# Nanobody design against a protein adenylyltransferase

Target, a protein adenylyltransferase (possibly a single domain of it): MKREQALKLLREHKQEFEEQYGITRLGIFGSVARDEAVDSSDVDVVVEMPPDMFARVSLKEELETIFRSKVDLVRYWRRMNHYLKRRIDREAYYV

Starting nanobody, numbered sequentially along the chain: QVQLQESGGGLVQAGGSLRLSCAASGRTSGVKIMAWFRQTPGKEREFVAAISLDGGATLYADSVKGRLTISRGNAKNTVSLQMNVLKPDDTAVYYCAAFEDRNGRLVYYWGQGTQVTVSS

All structures and binding effects here are computed rather than measured, so they may be mistaken.

## Trial 1: E100K

E100K, a charge reversal in the nanobody's CDR3, ranks worse than the starting design. The glutamate only grazes target M53, and with lysine the complex cannot be modelled reliably. So faint a contact does not explain the loss. The starting design remains the current lead.

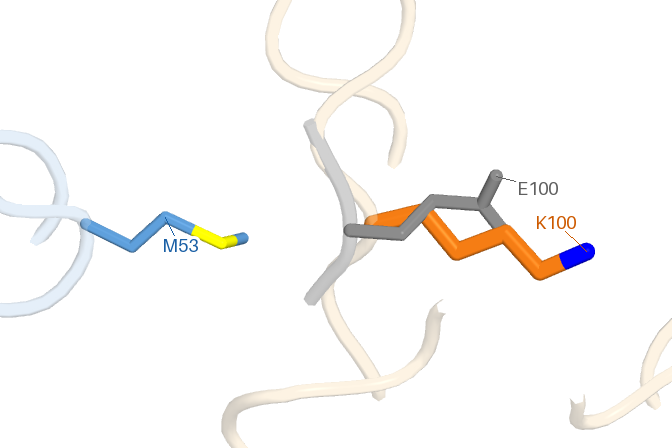
Close-up of E100K near target M53, with the old side chain in gray, the new one in orange and target residues in blue. Only one of the repeated predictions is pictured each time, with dashes for its possible hydrogen bonds; the text follows the consensus of the predictions, so the two can differ.

## Trial 2: K32M

K32M in CDR1 is predicted to be tolerated, with no real change in rank. Lysine and methionine both sit at the fringe of target M53, so the more hydrophobic side chain apparently finds little to bury. The mutation is not kept.

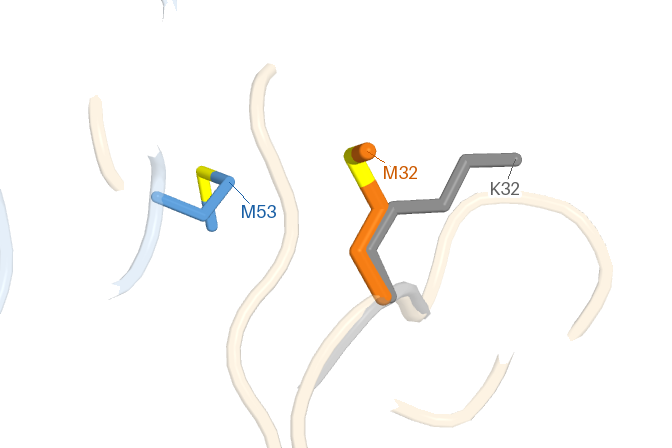
Close-up of K32M with target M53.

## Trial 3: A57L

With A57L in CDR2, predicted affinity stays about the same. Alanine rests against target F54, a helix residue, while leucine only brushes it. The added bulk brings no closer fit, and the current lead keeps alanine.

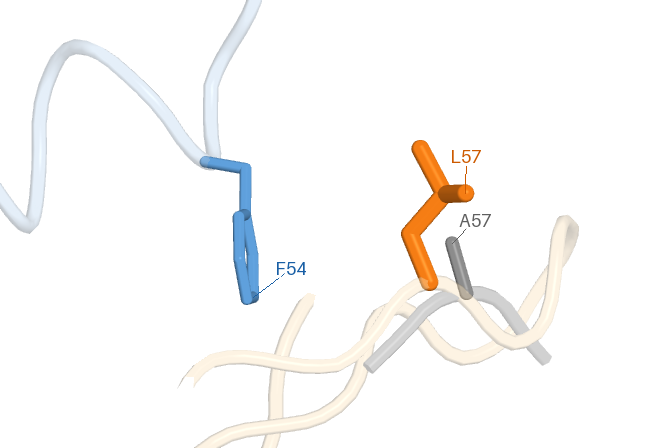
Close-up of A57L with target F54.

## Trial 4: A57R and N103D

A57R in CDR2 and N103D in CDR3 together increase predicted affinity. Arginine preserves the contact with target F54 and adds a salt bridge to target D52, pairing a long, positive side chain with an acidic loop residue.

In CDR3, N103 lies against target W77 and M80, and its backbone hydrogen-bonds to W77. D103 instead contacts target M80 and N81 and hydrogen-bonds to the N81 backbone, a role that suits a carboxylate. Either mutation could account for the gain, and both enter the current lead.

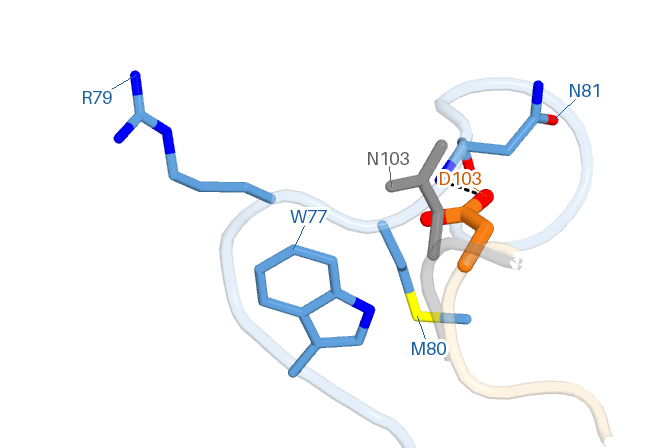
Close-up of N103D with target W77, R79, M80 and N81.

## Trial 5: T58E and L59V

The CDR2 pair T58E and L59V ranks worse than the current lead. T58 skims target F54, whereas glutamate finds no stable partner. L59 spans target F54 and S58, but the shorter valine reaches only F54.

Elsewhere, binder F47 loses target E61 and binder D103 loses target M80. Binder L106 gains a backbone hydrogen bond with target L73, while binder R105 comes near the like-charged target R87. Thinner coverage of the target helix may be the cost, though the two mutations cannot be judged separately. Both are dropped.

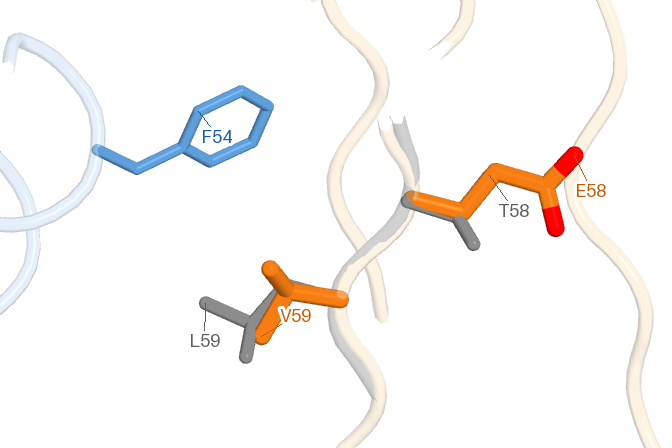
Close-up of L59V and T58E with target F54, the old binder laid onto the new pose.

## Trial 6: Y108W

Y108W in CDR3 is predicted to be damaging. Tyrosine lies along target K60 and hydrogen-bonds to it, while the tryptophan variant yields no dependable binding geometry. The larger indole may fit poorly here, but no trustworthy structure shows that. Tyrosine stays.

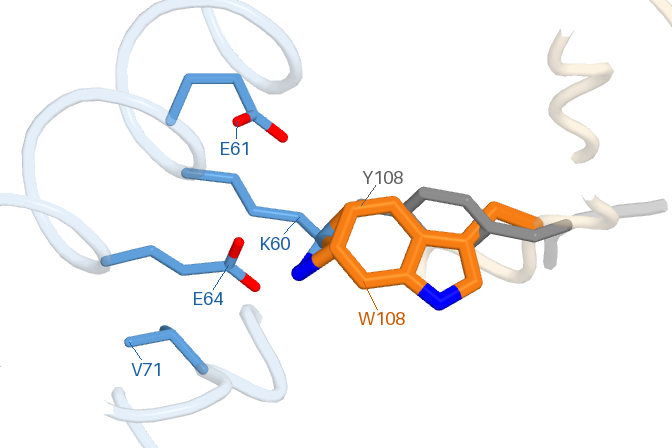
Close-up of Y108W with target K60, E61, E64 and V71.

## Trial 7: K32P

Predicted affinity is higher with K32P in CDR1. In the current lead, lysine now sits against target M53, and proline does the same, so the contacts do not explain the improvement. Proline is carried forward.

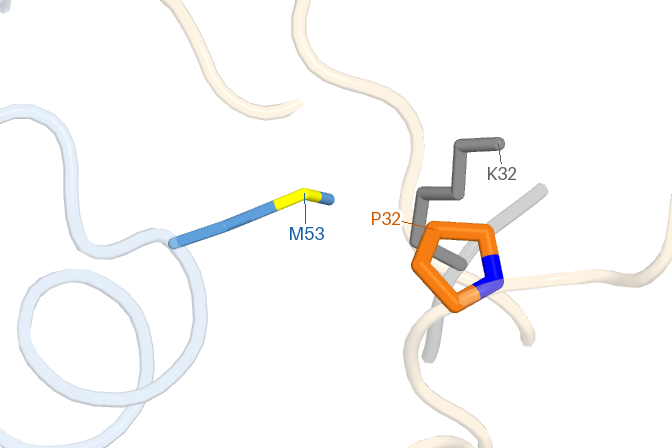
Close-up of K32P with target M53.

## Trial 8: Y108H

Y108H in CDR3 ranks about level with the current lead. Histidine gives up tyrosine's hydrogen bond to target K60 and makes only glancing contact with it. That bond therefore seems dispensable, and a smaller ring appears easier to accommodate than tryptophan. The mutation is not adopted.

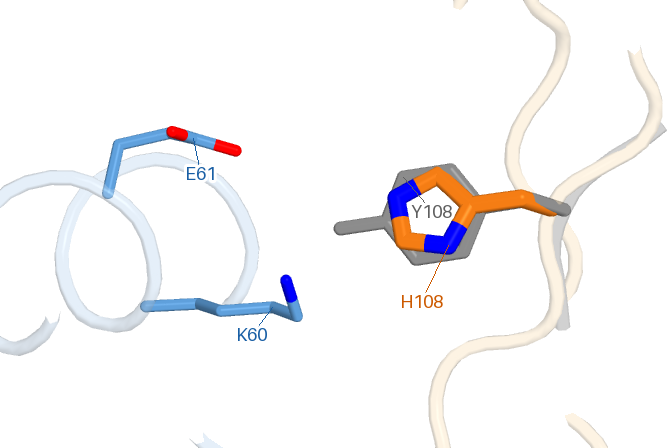
Close-up of Y108H with target K60 and E61.

## Trial 9: D103E and L106K

Combining D103E and L106K in CDR3 decreases predicted affinity sharply. Beforehand, D103 contacts target M80 and N81 and hydrogen-bonds to the N81 backbone, while L106 nestles among target M53, R56, V57 and K60. The double mutant cannot be placed on the target with confidence.

Lysine would bring a positive charge into a partly hydrophobic patch flanked by basic residues, and glutamate's extra length could upset the hydrogen bond. Either could be responsible, and neither is kept.

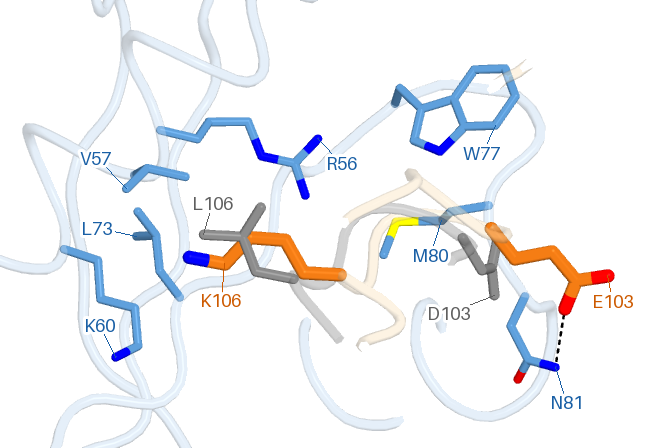
Close-up of L106K and D103E with target R56, V57, K60, L73, W77, M80 and N81.

## Trial 10: S52D

S52D in CDR2 is predicted to be advantageous. Serine and aspartate both lie against target F54, and the new charge forms no salt bridge with the target.

The changes come elsewhere: binder E44 meets target K70, and binder L59 trades target F54 for E61. Binder P32 loses target M53, and binder I33 loses target V57. This suggests a small shift in how the nanobody sits, without clearly explaining the gain. S52D joins the current lead.

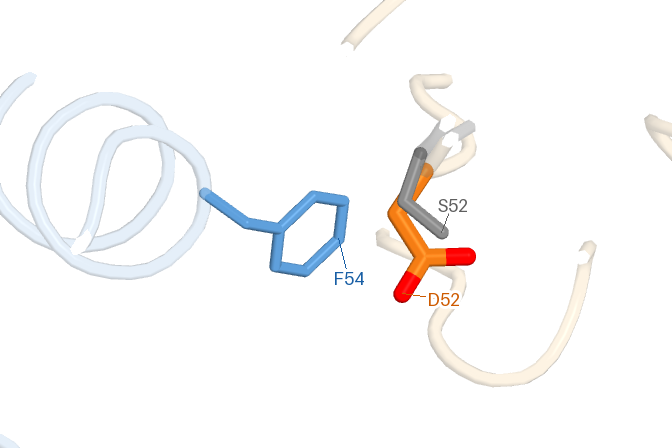
Close-up of S52D with target F54.

## Trial 11: E100K

On the current lead, E100K in CDR3 ranks better. Both side chains make only marginal contact with target M53. However, binder I33 regains target V57 and binder L106 gains target K60, while binder E44 loses target K70.

The benefit is probably indirect. The same mutation ranked worse in trial 1, so its effect appears to depend on the mutations acquired since. This time lysine is retained.

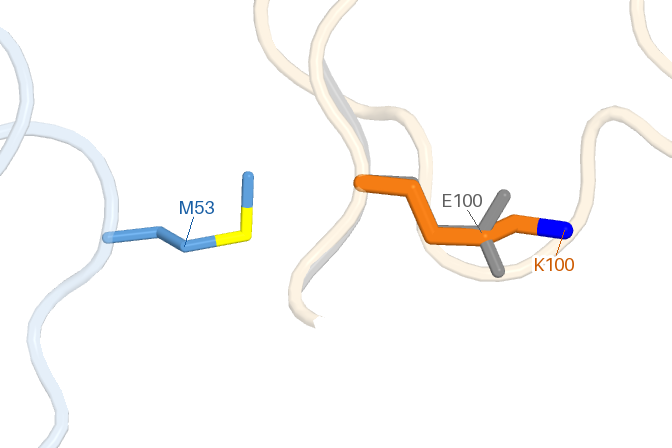
Close-up of E100K with target M53.

## Trial 12: L106Y

Predicted affinity is far lower with L106Y in CDR3. Leucine contacts target V57 and K60. Tyrosine keeps V57 but leaves K60, reaching target M53 and R56 and hydrogen-bonding to the M53 backbone. Binder P32 also regains target M53.

The added contacts do not translate into a better rank. Together with trial 9, this suggests that the site prefers a medium-sized aliphatic side chain to a bulkier or more polar one. Leucine stays.

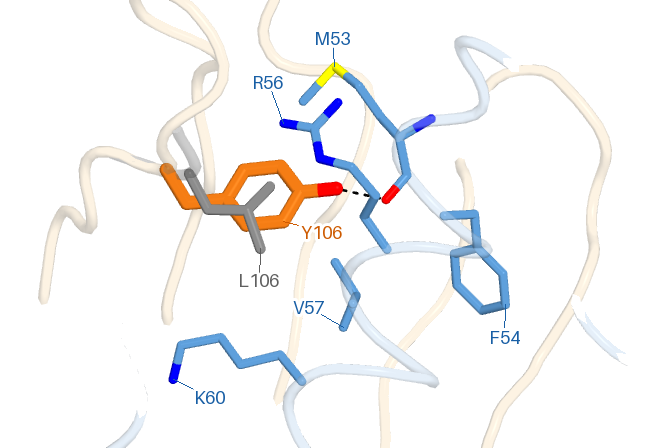
Close-up of L106Y with target M53, F54, R56, V57 and K60.

## Trial 13: G30S

G30S in CDR1 leaves predicted affinity essentially unchanged. Glycine is just within reach of target M53, and serine has no persistent target contact. The position seems peripheral, and the current lead keeps glycine.

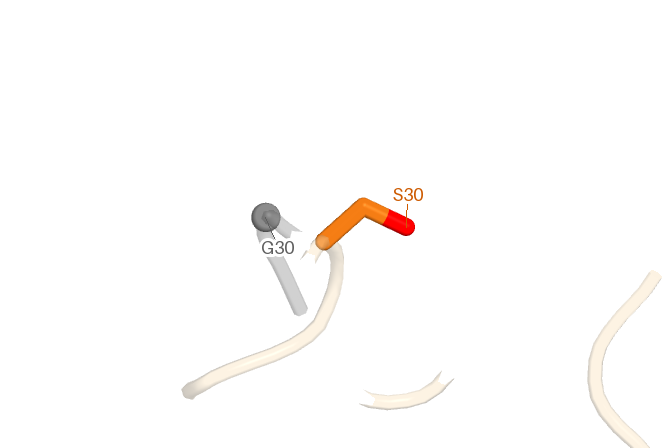
Close-up of G30S, with no target residue near enough to be drawn.

## Trial 14: F99V

Predicted affinity increases with F99V in CDR3. Phenylalanine leans on target V57, whereas valine contacts target M53. Binder P32 also picks up target M53, binder L59 recovers target F54, and binder L106 gains target R56. Binder Y108 loses its hydrogen bond to target K60, consistent with that bond being dispensable.

The smaller hydrophobic side chain may let the surrounding loops settle more closely against the helix. V99 becomes part of the current lead.

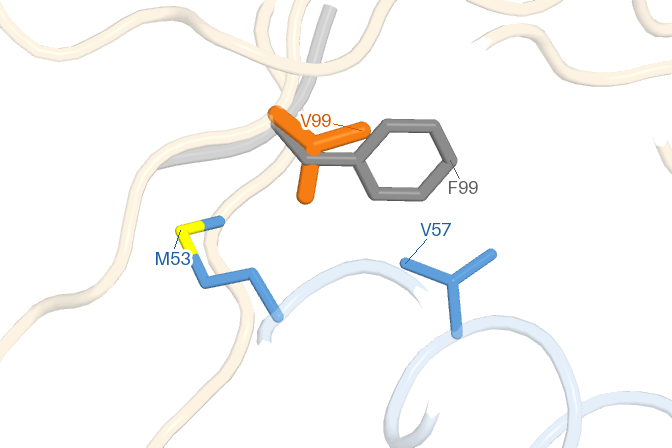
Close-up of F99V with target M53 and V57.

## Trial 15: G104Y

The CDR3 mutation G104Y ranks worse. Glycine's backbone hydrogen-bonds to target R56 and to the backbone of target R75, a strand residue. Tyrosine preserves both bonds, adds one to target W77, and lies against target W77 and M80. Binder R105 also gains close contact with target D72.

However, binder D103 loses its contacts with target M80 and N81, including the hydrogen bond to the N81 backbone. The ring probably displaces its neighbor from that loop, costing more than it adds. Glycine is retained.

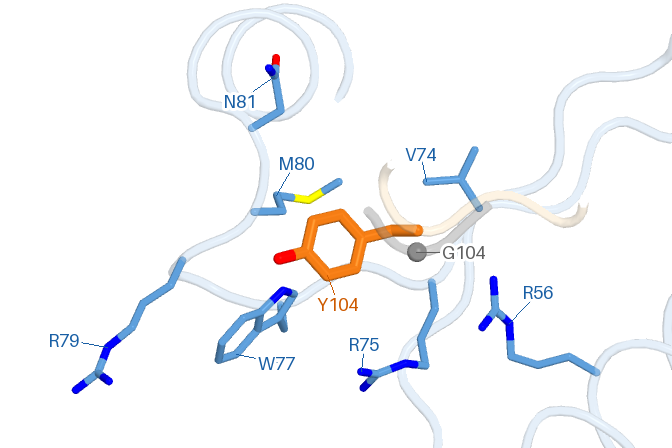
Close-up of G104Y with target R56, V74, R75, W77, R79, M80 and N81.

## Trial 16: R105H

R105H in CDR3 is predicted to be tolerated, with neither gain nor loss. Arginine forms a salt bridge with target D72 and contacts target V74 and L84, but also sits near the positive target R87. Histidine keeps the hydrophobic contacts and loses both charge interactions. The lost attraction and the relieved repulsion may roughly cancel. Arginine stays.

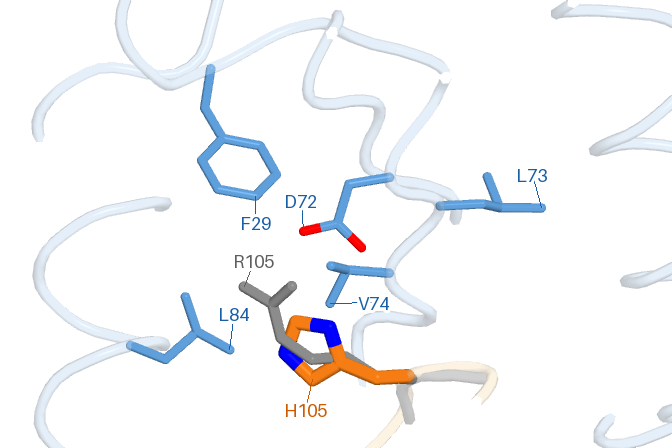
Close-up of R105H with target F29, D72, L73, V74 and L84.

## Trial 17: P32G

P32G in CDR1 ranks about the same as the current lead. Proline sits against target M53, while glycine scarcely reaches it. Since flexible glycine does about as well, neither that contact nor proline's rigidity is likely to explain trial 7. Being rid of a long side chain may matter more, which also fits methionine doing no better than lysine. Proline is kept.

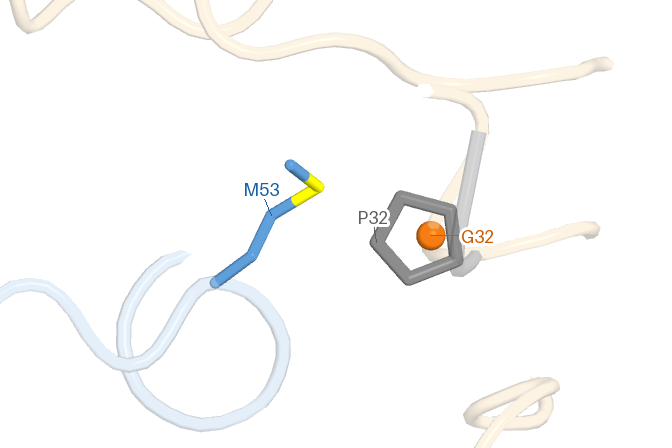
Close-up of P32G with target M53.

## The final design

The best design is the lead established in trial 14, carrying K32P, S52D, A57R, F99V, E100K and N103D. It ranks far better than the starting nanobody, and its interface is predicted with confidence.

Final sequence: QVQLQESGGGLVQAGGSLRLSCAASGRTSGVPIMAWFRQTPGKEREFVAAIDLDGGRTLYADSVKGRLTISRGNAKNTVSLQMNVLKPDDTAVYYCAAVKDRDGRLVYYWGQGTQVTVSS

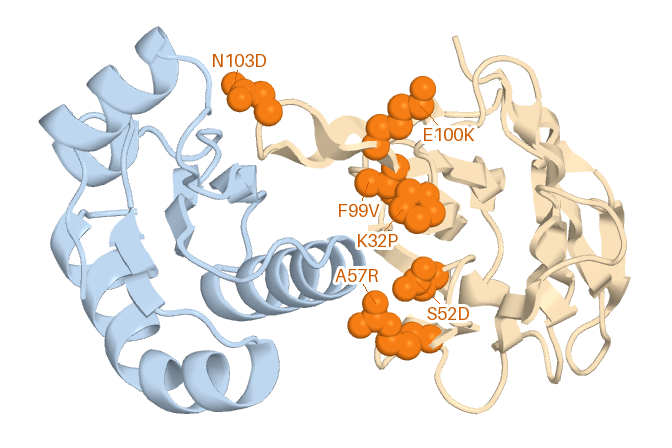
The whole final complex, with the target in pale blue, the binder in pale orange and side chains that differ from the start as orange spheres.

## What this target wants from a binder

The predictions favor close, largely hydrophobic coverage of the target helix from M53 to E61. Binder P32, I33, V99 and D101 surround target M53, while binder I33, D52, R57 and L59 surround target F54. Binder F47 and L59 reach target E61, and binder L106 and Y108 cover target K60. Leucine is preferred at 106, valine over phenylalanine at 99, a compact residue at 32, and tyrosine or histidine at 108.

Polar contacts border this patch. Binder D101 pairs with target R56, binder R57 with target D52, and binder D103 with the target loop at W77, M80 and N81, although R57 and D103 were only tested together. Glycine at binder 104 bonds to the target strand through its backbone and appears to leave room for D103. At binder 105, either arginine or histidine can cover target V74 and L84. Binder D52 and K100 are favored without a clear contact explanation, and K100 only in the later background.

The predictions argue against large aromatics at binder 104 and 106, tryptophan at 108, and the pairs T58E with L59V and D103E with L106K. They favor preserving the snug fit of CDR3 over adding bulk for extra contacts.